Interviewer: The target is Cysteine-rich CPCC from Bacillales: MQNLCLVCGYGQLYEPPVDERGISSDEICPCCGFHYGLDDDDIRDGMNVYEKWREDWISGGCLWFSEGRKPPEDWNPVRQLQGASGSLSENKK

The starting nanobody, numbered sequentially along its chain: QVQLVETGGGLVQPGGSLRLSCTASGFTFSDRPMTWYRQAPGKQRELVAVINSSGSPANYTDSVRGRFTISRDNTKNMVYLQMNSLKPEDTAVYYCNVLFGDSWGQGTQVTVSS

In silico complex, binder last:
């Protein structure tokens, strides 16, 4: 099973973003910049933090976040979102 | 409730152009990224283009980059898709939506055939 970012659909995180006990990893997604364990730590009732970060990332132009970790070959954010759409739709938080 | 009305489809020869329009209502249009999807016969609906809420920047799947342009007019609650250099493989029903939206219009048929 791919370690899929719940925000942007990047599929090669080093760890599962949230484990079976509901505990977030400490990983920063190299694609969208979401920091698991930090950016999901201050959730208000009714707020979908993954959806909000995704909309901000899209508004910024779907830019690749990491300077040190390069995008996969032939990376395209629209194709990434499409390929992950089932998982991202099911995991709206 | 969300309502989406797509227009502008038609029959066109390869290499031709079409401009699709989408009128949206039932949500705060200017706050949401908008998209175009397409669905060819026997295939799943695929995301083709995304435009942020302010109208720039836009992003495209590889097969349409350089040929299609998504744009929006927030004063009219409209989204557009300018399709140039059309190919037979672009034949599909085209739909607009918010990203991951679950309310769909009827779509507009685009047929590229000689």
């Amino acid at each position: 099973m791919q370690n899929l970012c719940l925000v942007c659909g990047y599929g090669q995180l080093y760890e599962p973003p949230v484990d079976e006990r509901g505990i977030s990893s400490d990983e920063i997604c190299p694609c969208c910049g979401f920091h698991y364990g930090l950016d999901d730590d201050d959730i208000r009732d009714g707020m979908n933090v993954y959806e909000k970060w995704r909309e901000d990332w899209i508004s910024g132009g779907c830019l690749w976040f990491s300077e040190g970790r390069k995008p996969p070959e032939d990376w395209n954010p629209v194709r990434q979102l499409q390929g992950a759409s089932g998982s991202l739709s099911e995991n709206k938080k | 409730q969300v309502q989406l009305v797509e227009t502008g489809g038609g029959l066109v020869q390869p290499g031709g152009s079409l401009r699709l329009s989408c009128t949206a209502s039932g949500f705060t249009f200017s706050d949401r990224p908008m998209t175009w999807y397409r669905q060819a016969p026997g295939k799943q609906r695929e995301l083709v283009a995304v435009i942020n809420s302010s109208g720039s920047p836009a992003n495209y799947t590889d097969s349409v980059r350089g040929r299609f342009t998504i744009s929006r007019d927030n004063t009219k609650n409209m989204v557009y898709l300018q399709m140039n250099s059309l190919k037979p493989e672009d034949t599909a029903v085209y739909y607009c939506n918010v990203l991951f939206g679950d309310s769909w219009g009827q779509g507009t048929q685009v047929t590229v055939s000689s």

Designer: All the structures here, and every shift in binding, come from prediction and not from measurement.

Interviewer: The first candidate is N59W, in the binder's CDR2, where the asparagine rests against the target's C62. What happens?

Designer: The substitution is predicted to impair binding. No reliable bound arrangement emerges, so there are no new contacts to read. Tryptophan may be too bulky beside this target loop. The starting design remains the template.

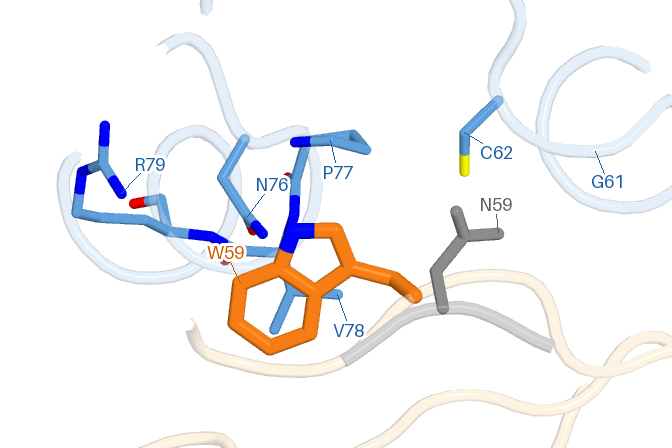
N59W, overlaid on the earlier pose near target C62, N76 and V78, with the old side chain gray, the new one orange and target residues blue. Only one of the repeated predictions is pictured each time, with dashes for its possible hydrogen bonds; the text follows the consensus of the predictions, so the two can differ.

Interviewer: What about P33R in CDR1? The proline lies against E55 and I58 on a target helix.

Designer: Binding is predicted to be impaired, and the complex is too uncertain to interpret. Arginine could in principle pair with E55, but a long, charged side chain probably suits the nonpolar I58 poorly. The template stays.

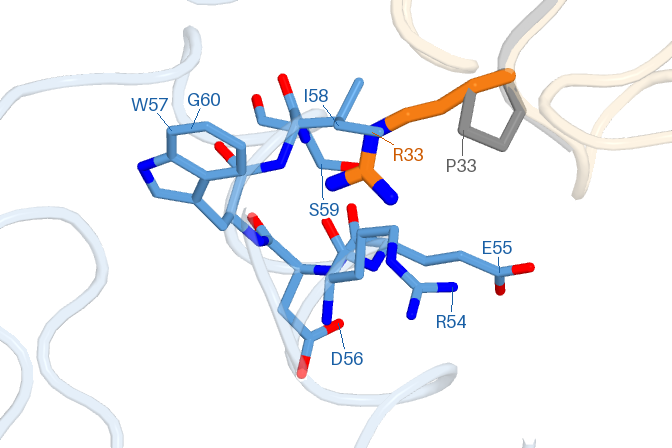
P33R, overlaid on the earlier pose, with target R54, E55, I58 and S59.

Interviewer: Next come V50T in CDR2, with L99Y and F100V in CDR3. The binder's V50 contacts target I58, L99 grazes R54 and I58, and F100 sits against R54, S85 and L88.

Designer: Together they are predicted to impair binding, with no dependable placement on the target, so none is kept. Threonine adds polarity at a nonpolar contact, tyrosine adds bulk, and valine has less reach than phenylalanine. Any of these could be responsible.

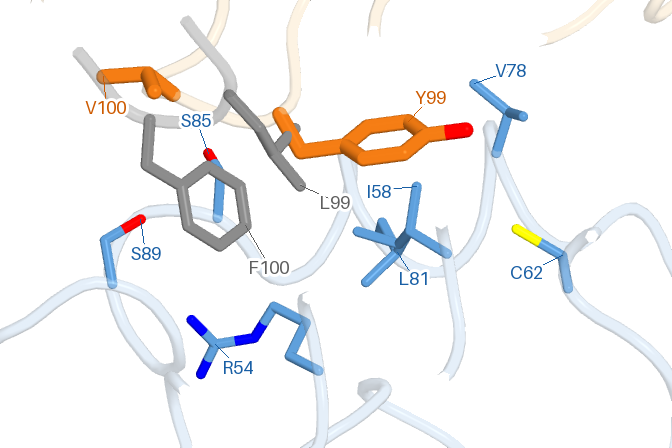
F100V and L99Y, with target R54, I58, L81 and S85.

Interviewer: And R32K, in CDR1? That arginine has no consistent contact with the target.

Designer: This one is predicted to improve binding and becomes the template. The lysine forms a salt bridge with target E51. Both side chains are positive, so the gain presumably comes from geometry, with lysine's compact amino group meeting the glutamate more readily.

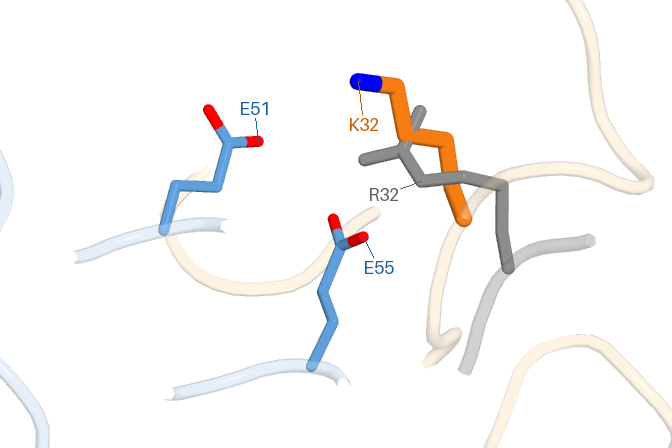
R32K, with target E51 and E55.

Interviewer: Suppose K32R gives up that lysine, which pairs with target E51, while F100N replaces the ring lying against target R54, S85 and L88.

Designer: The pair is predicted to impair binding, and no trustworthy complex results. Reversing a helpful substitution likely costs something, and a small polar asparagine would cover less of the target's helices. Their shares can't be separated, and the template is unchanged.

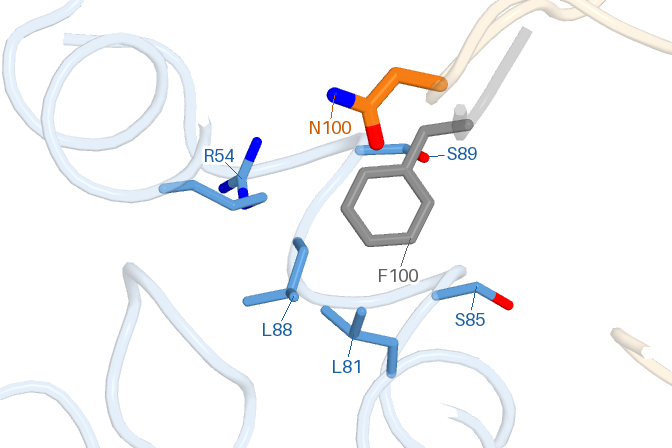
F100N, overlaid on the earlier pose, with target R54, L81, S85 and L88.

Interviewer: Now P57Y in CDR2 and D102E in CDR3. In the template, the proline touches target S59 and G61, and the aspartate makes no lasting contact.

Designer: The prediction is improved binding, and both go into the template. The binder's Y57 lies against target G61 and C62 and hydrogen-bonds to the G61 backbone. Its E102 forms a salt bridge with target K92, perhaps thanks to the longer side chain.

Elsewhere, binder K32 adds packing and a salt bridge with target E55, and N52 bonds to the target's S59 backbone. Binder V50, N59 and D62 lose their packing against target I58, C62 and N76, respectively. With so much shifting, neither substitution can take the credit alone.

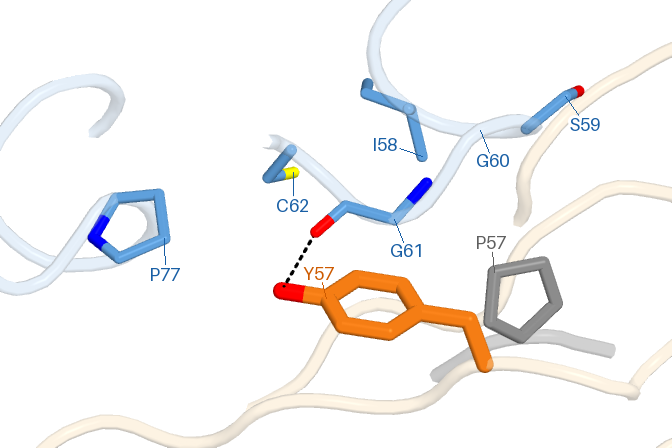
P57Y, with target S59, G61 and C62.

Interviewer: How do K32F and Y57H fare? The lysine pairs with target E51 and E55, and the tyrosine has those contacts with G61 and C62.

Designer: They are predicted to impair binding, so the template holds. Phenylalanine finds no stable contact, while histidine rests against target S59 and bonds to its backbone. Binder N52 switches from that backbone to the S59 side chain, and S53 gains hydrogen bonds to target E55. However, binder P33 loses touch with E55, and L99 with target L81. Removing the positive charge beside two glutamates is a plausible cause, though it isn't isolated.

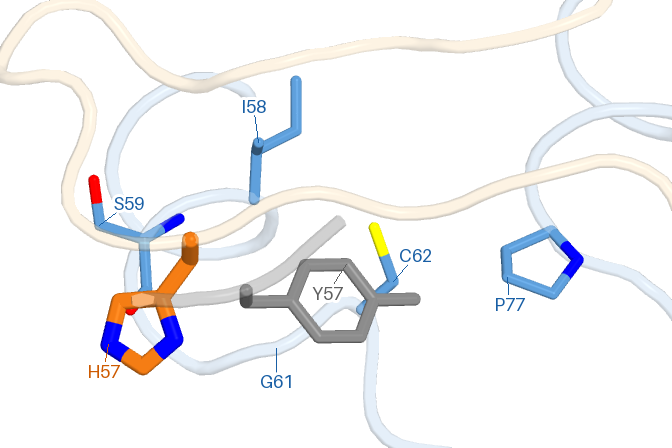
Y57H, with target S59, G61 and C62.

Interviewer: What does D31S do? This CDR1 aspartate only brushes target E55.

Designer: It is predicted to leave binding essentially unchanged. Serine is just as marginal a contact, and binder K32 loses its packing against E55. Removing an acid near an acid might seem useful, but this position is probably too peripheral to matter. The template keeps D31.

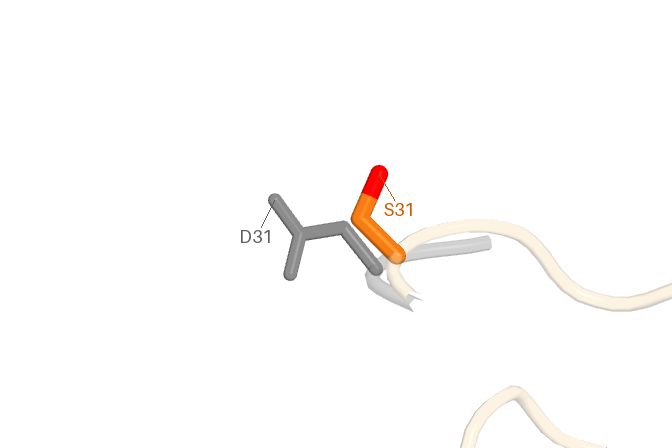
D31S, with no target residue near enough to be drawn.

Interviewer: Take Y57V, L99D and F100L together. The tyrosine contacts target G61 and C62, the leucine R54 and L81, and the phenylalanine R54, L81, S85 and L88.

Designer: This candidate is predicted to improve binding, and it becomes the template. Binder V57 settles against target S59. D99 lies against target R54 and forms a salt bridge with it, despite being near the like-charged E51. L100 fits against target R54, L81, A84 and S85.

Binder L47 also reaches target L81, V50 regains I58, and N52 bonds to the S59 side chain instead of its backbone, while K32 loses E55. The new charge pair beside a compact nonpolar contact is an appealing explanation, but the three substitutions share the result.

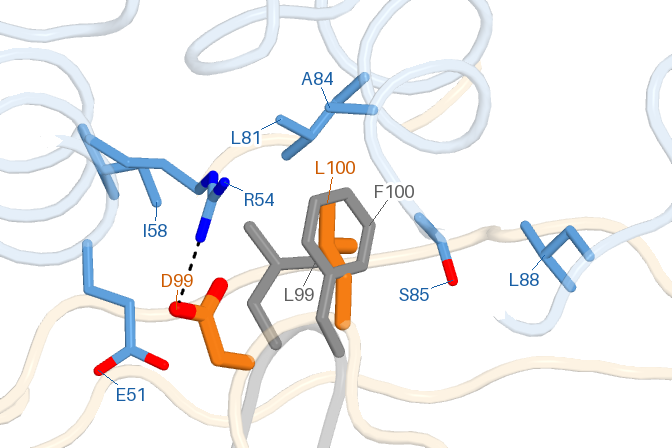
F100L and L99D, with target E51, R54, L81, A84 and S85.

Interviewer: Then there are I51V and S53T, both in CDR2. The isoleucine hardly meets target I58, and the serine hydrogen-bonds to target E55 through both backbone and side chain.

Designer: Modest as they look, they are predicted to impair binding severely, and neither is kept. Valine remains marginal, and threonine touches E55 without the hydrogen bonds. Its extra methyl group may disturb the bonding geometry, though the valine could also alter how the loop is supported.

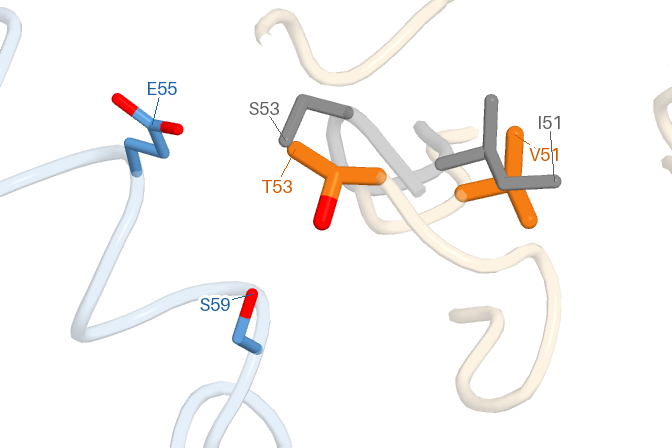
S53T and I51V, with target E55 and S59.

Interviewer: What about N59K with D99G? The binder's asparagine now touches target V78, and its aspartate pairs with target R54.

Designer: Predicted binding is greatly impaired, and the template stands. Lysine lies against target C62 and P77, while glycine keeps no regular contact. Binder K32 also loses its salt bridge to target E51, and V50 its contact with I58. Losing both charge pairs could explain much of this, but the lysine may contribute.

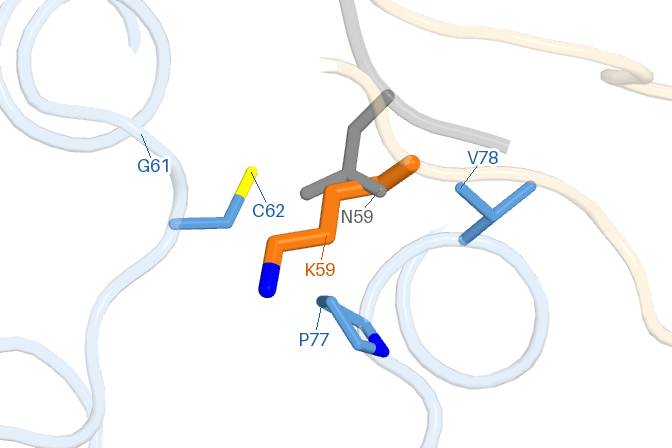
N59K, with target C62, P77 and V78.

Interviewer: And L100P alone, replacing the leucine that nestles against target R54, L81, A84 and S85?

Designer: That is predicted to impair binding sharply, with no credible bound structure. Proline lacks leucine's reach and constrains the backbone, so it may both strip the contact and distort CDR3. Leucine stays.

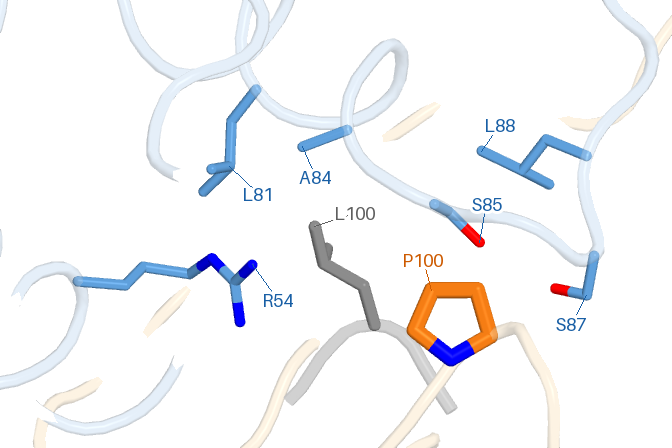
L100P, overlaid on the earlier pose, with target R54, L81, A84 and S85.

Interviewer: How about I51Y, at the binder isoleucine that scarcely touches target I58?

Designer: A large impairment of binding is predicted, and the binder's placement is uncertain. Target contacts don't explain it. This position usually faces into a nanobody's core, so a tyrosine might disrupt the support for CDR2. The template keeps isoleucine.

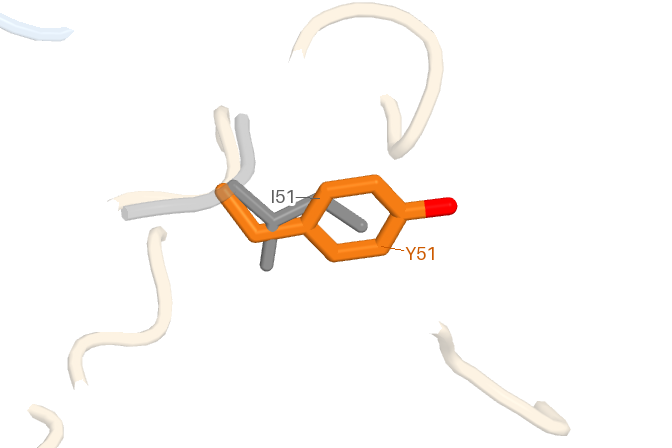
I51Y, overlaid on the earlier pose, with no target residue close enough to show.

Interviewer: Consider P33V. In the current template, that proline contacts only target I58.

Designer: Valine is predicted to improve binding and joins the template. It touches both E55 and I58 on the target. A small, branched, nonpolar side chain seems to fit this helix face, where the long arginine did not.

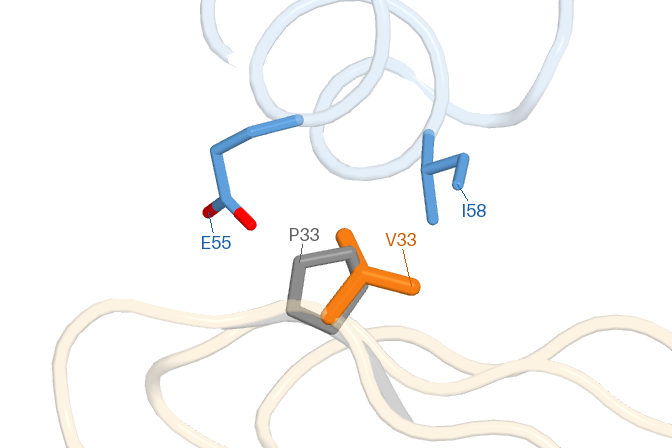
P33V, with target E55 and I58.

Interviewer: What follows from V33H with D99Q? The valine has those E55 and I58 contacts, and the aspartate has its salt bridge to target R54.

Designer: They are predicted to impair binding heavily, so the template is retained. Histidine touches target R54, E55 and I58 and hydrogen-bonds to E55, but glutamine only skims target E51. The salt bridge to R54 disappears, as do binder K32's bridge to E51 and binder T61's contact with target R79. Added contacts at one position apparently don't offset these losses, and histidine itself may be part of the problem.

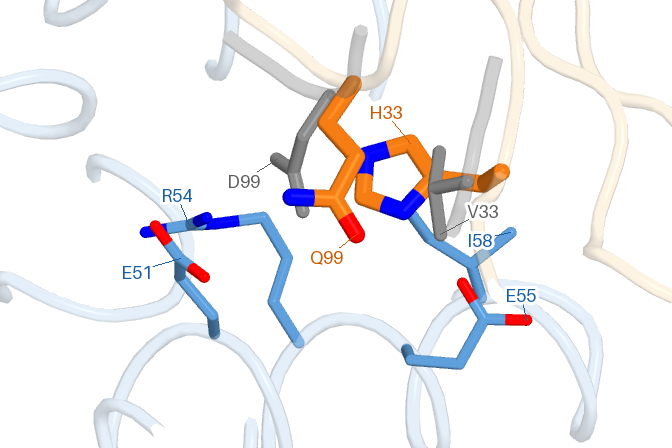
V33H and D99Q, with target E51, R54, E55 and I58.

Interviewer: And D99P by itself, at the same aspartate that pairs with target R54 and sits near E51?

Designer: Binding is predicted to be strongly impaired, and aspartate stays. Proline still touches R54 but cannot form the salt bridge. Binder L100 loses contact with R54, while K32 gains packing against E51. This supports a role for the negative charge, although proline may also reshape the loop.

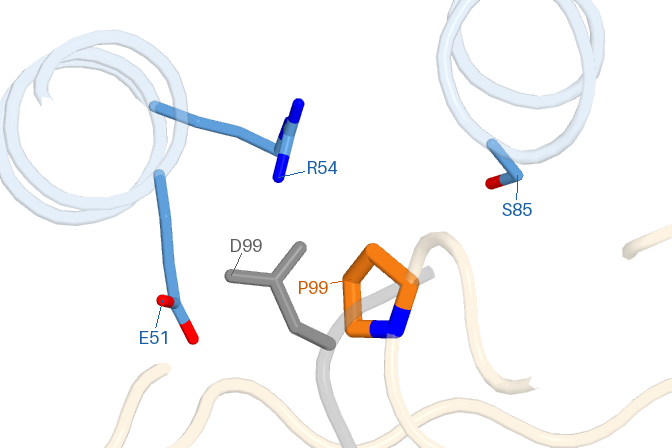
D99P, with target E51, R54 and S85.

Interviewer: Which design comes out best overall?

Designer: The template carrying R32K, P33V, P57V, L99D, F100L and D102E. It is predicted to bind far better than the start, with a confidently modelled interface.

Its sequence is: QVQLVETGGGLVQPGGSLRLSCTASGFTFSDKVMTWYRQAPGKQRELVAVINSSGSVANYTDSVRGRFTISRDNTKNMVYLQMNSLKPEDTAVYYCNVDLGESWGQGTQVTVSS

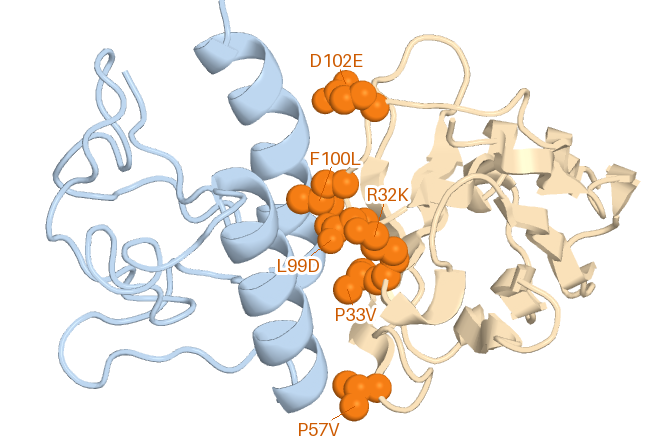
The whole final complex, with the target pale blue, the binder pale orange and side chains that differ from the start as orange spheres.

Interviewer: So what does this target want from a binder?

Designer: The predictions favor complementary charges along one target helix, with binder K32 facing E51 and D99 facing R54. Beside them, they favor modest nonpolar side chains: V33 and V50 against target I58, V57 against S59, and L100 against R54, L81, A84 and S85. Binder N52 and S53 supply hydrogen bonds to target S59 and E55.

The framework carries contacts too, though none was varied. Binder R45 and L47 bond to target Q82, Y60 and D62 bond to N76, and L47 and T61 lie against V78. E102 comes along, but its bridge to target K92 is absent from the final interface.

The predictions argue against proline at binder positions 99 and 100, arginine at 33, and large aromatics at 51 and 59. Less directly, since other substitutions were involved, they discourage giving up either charge pair or the hydrogen bonds of S53.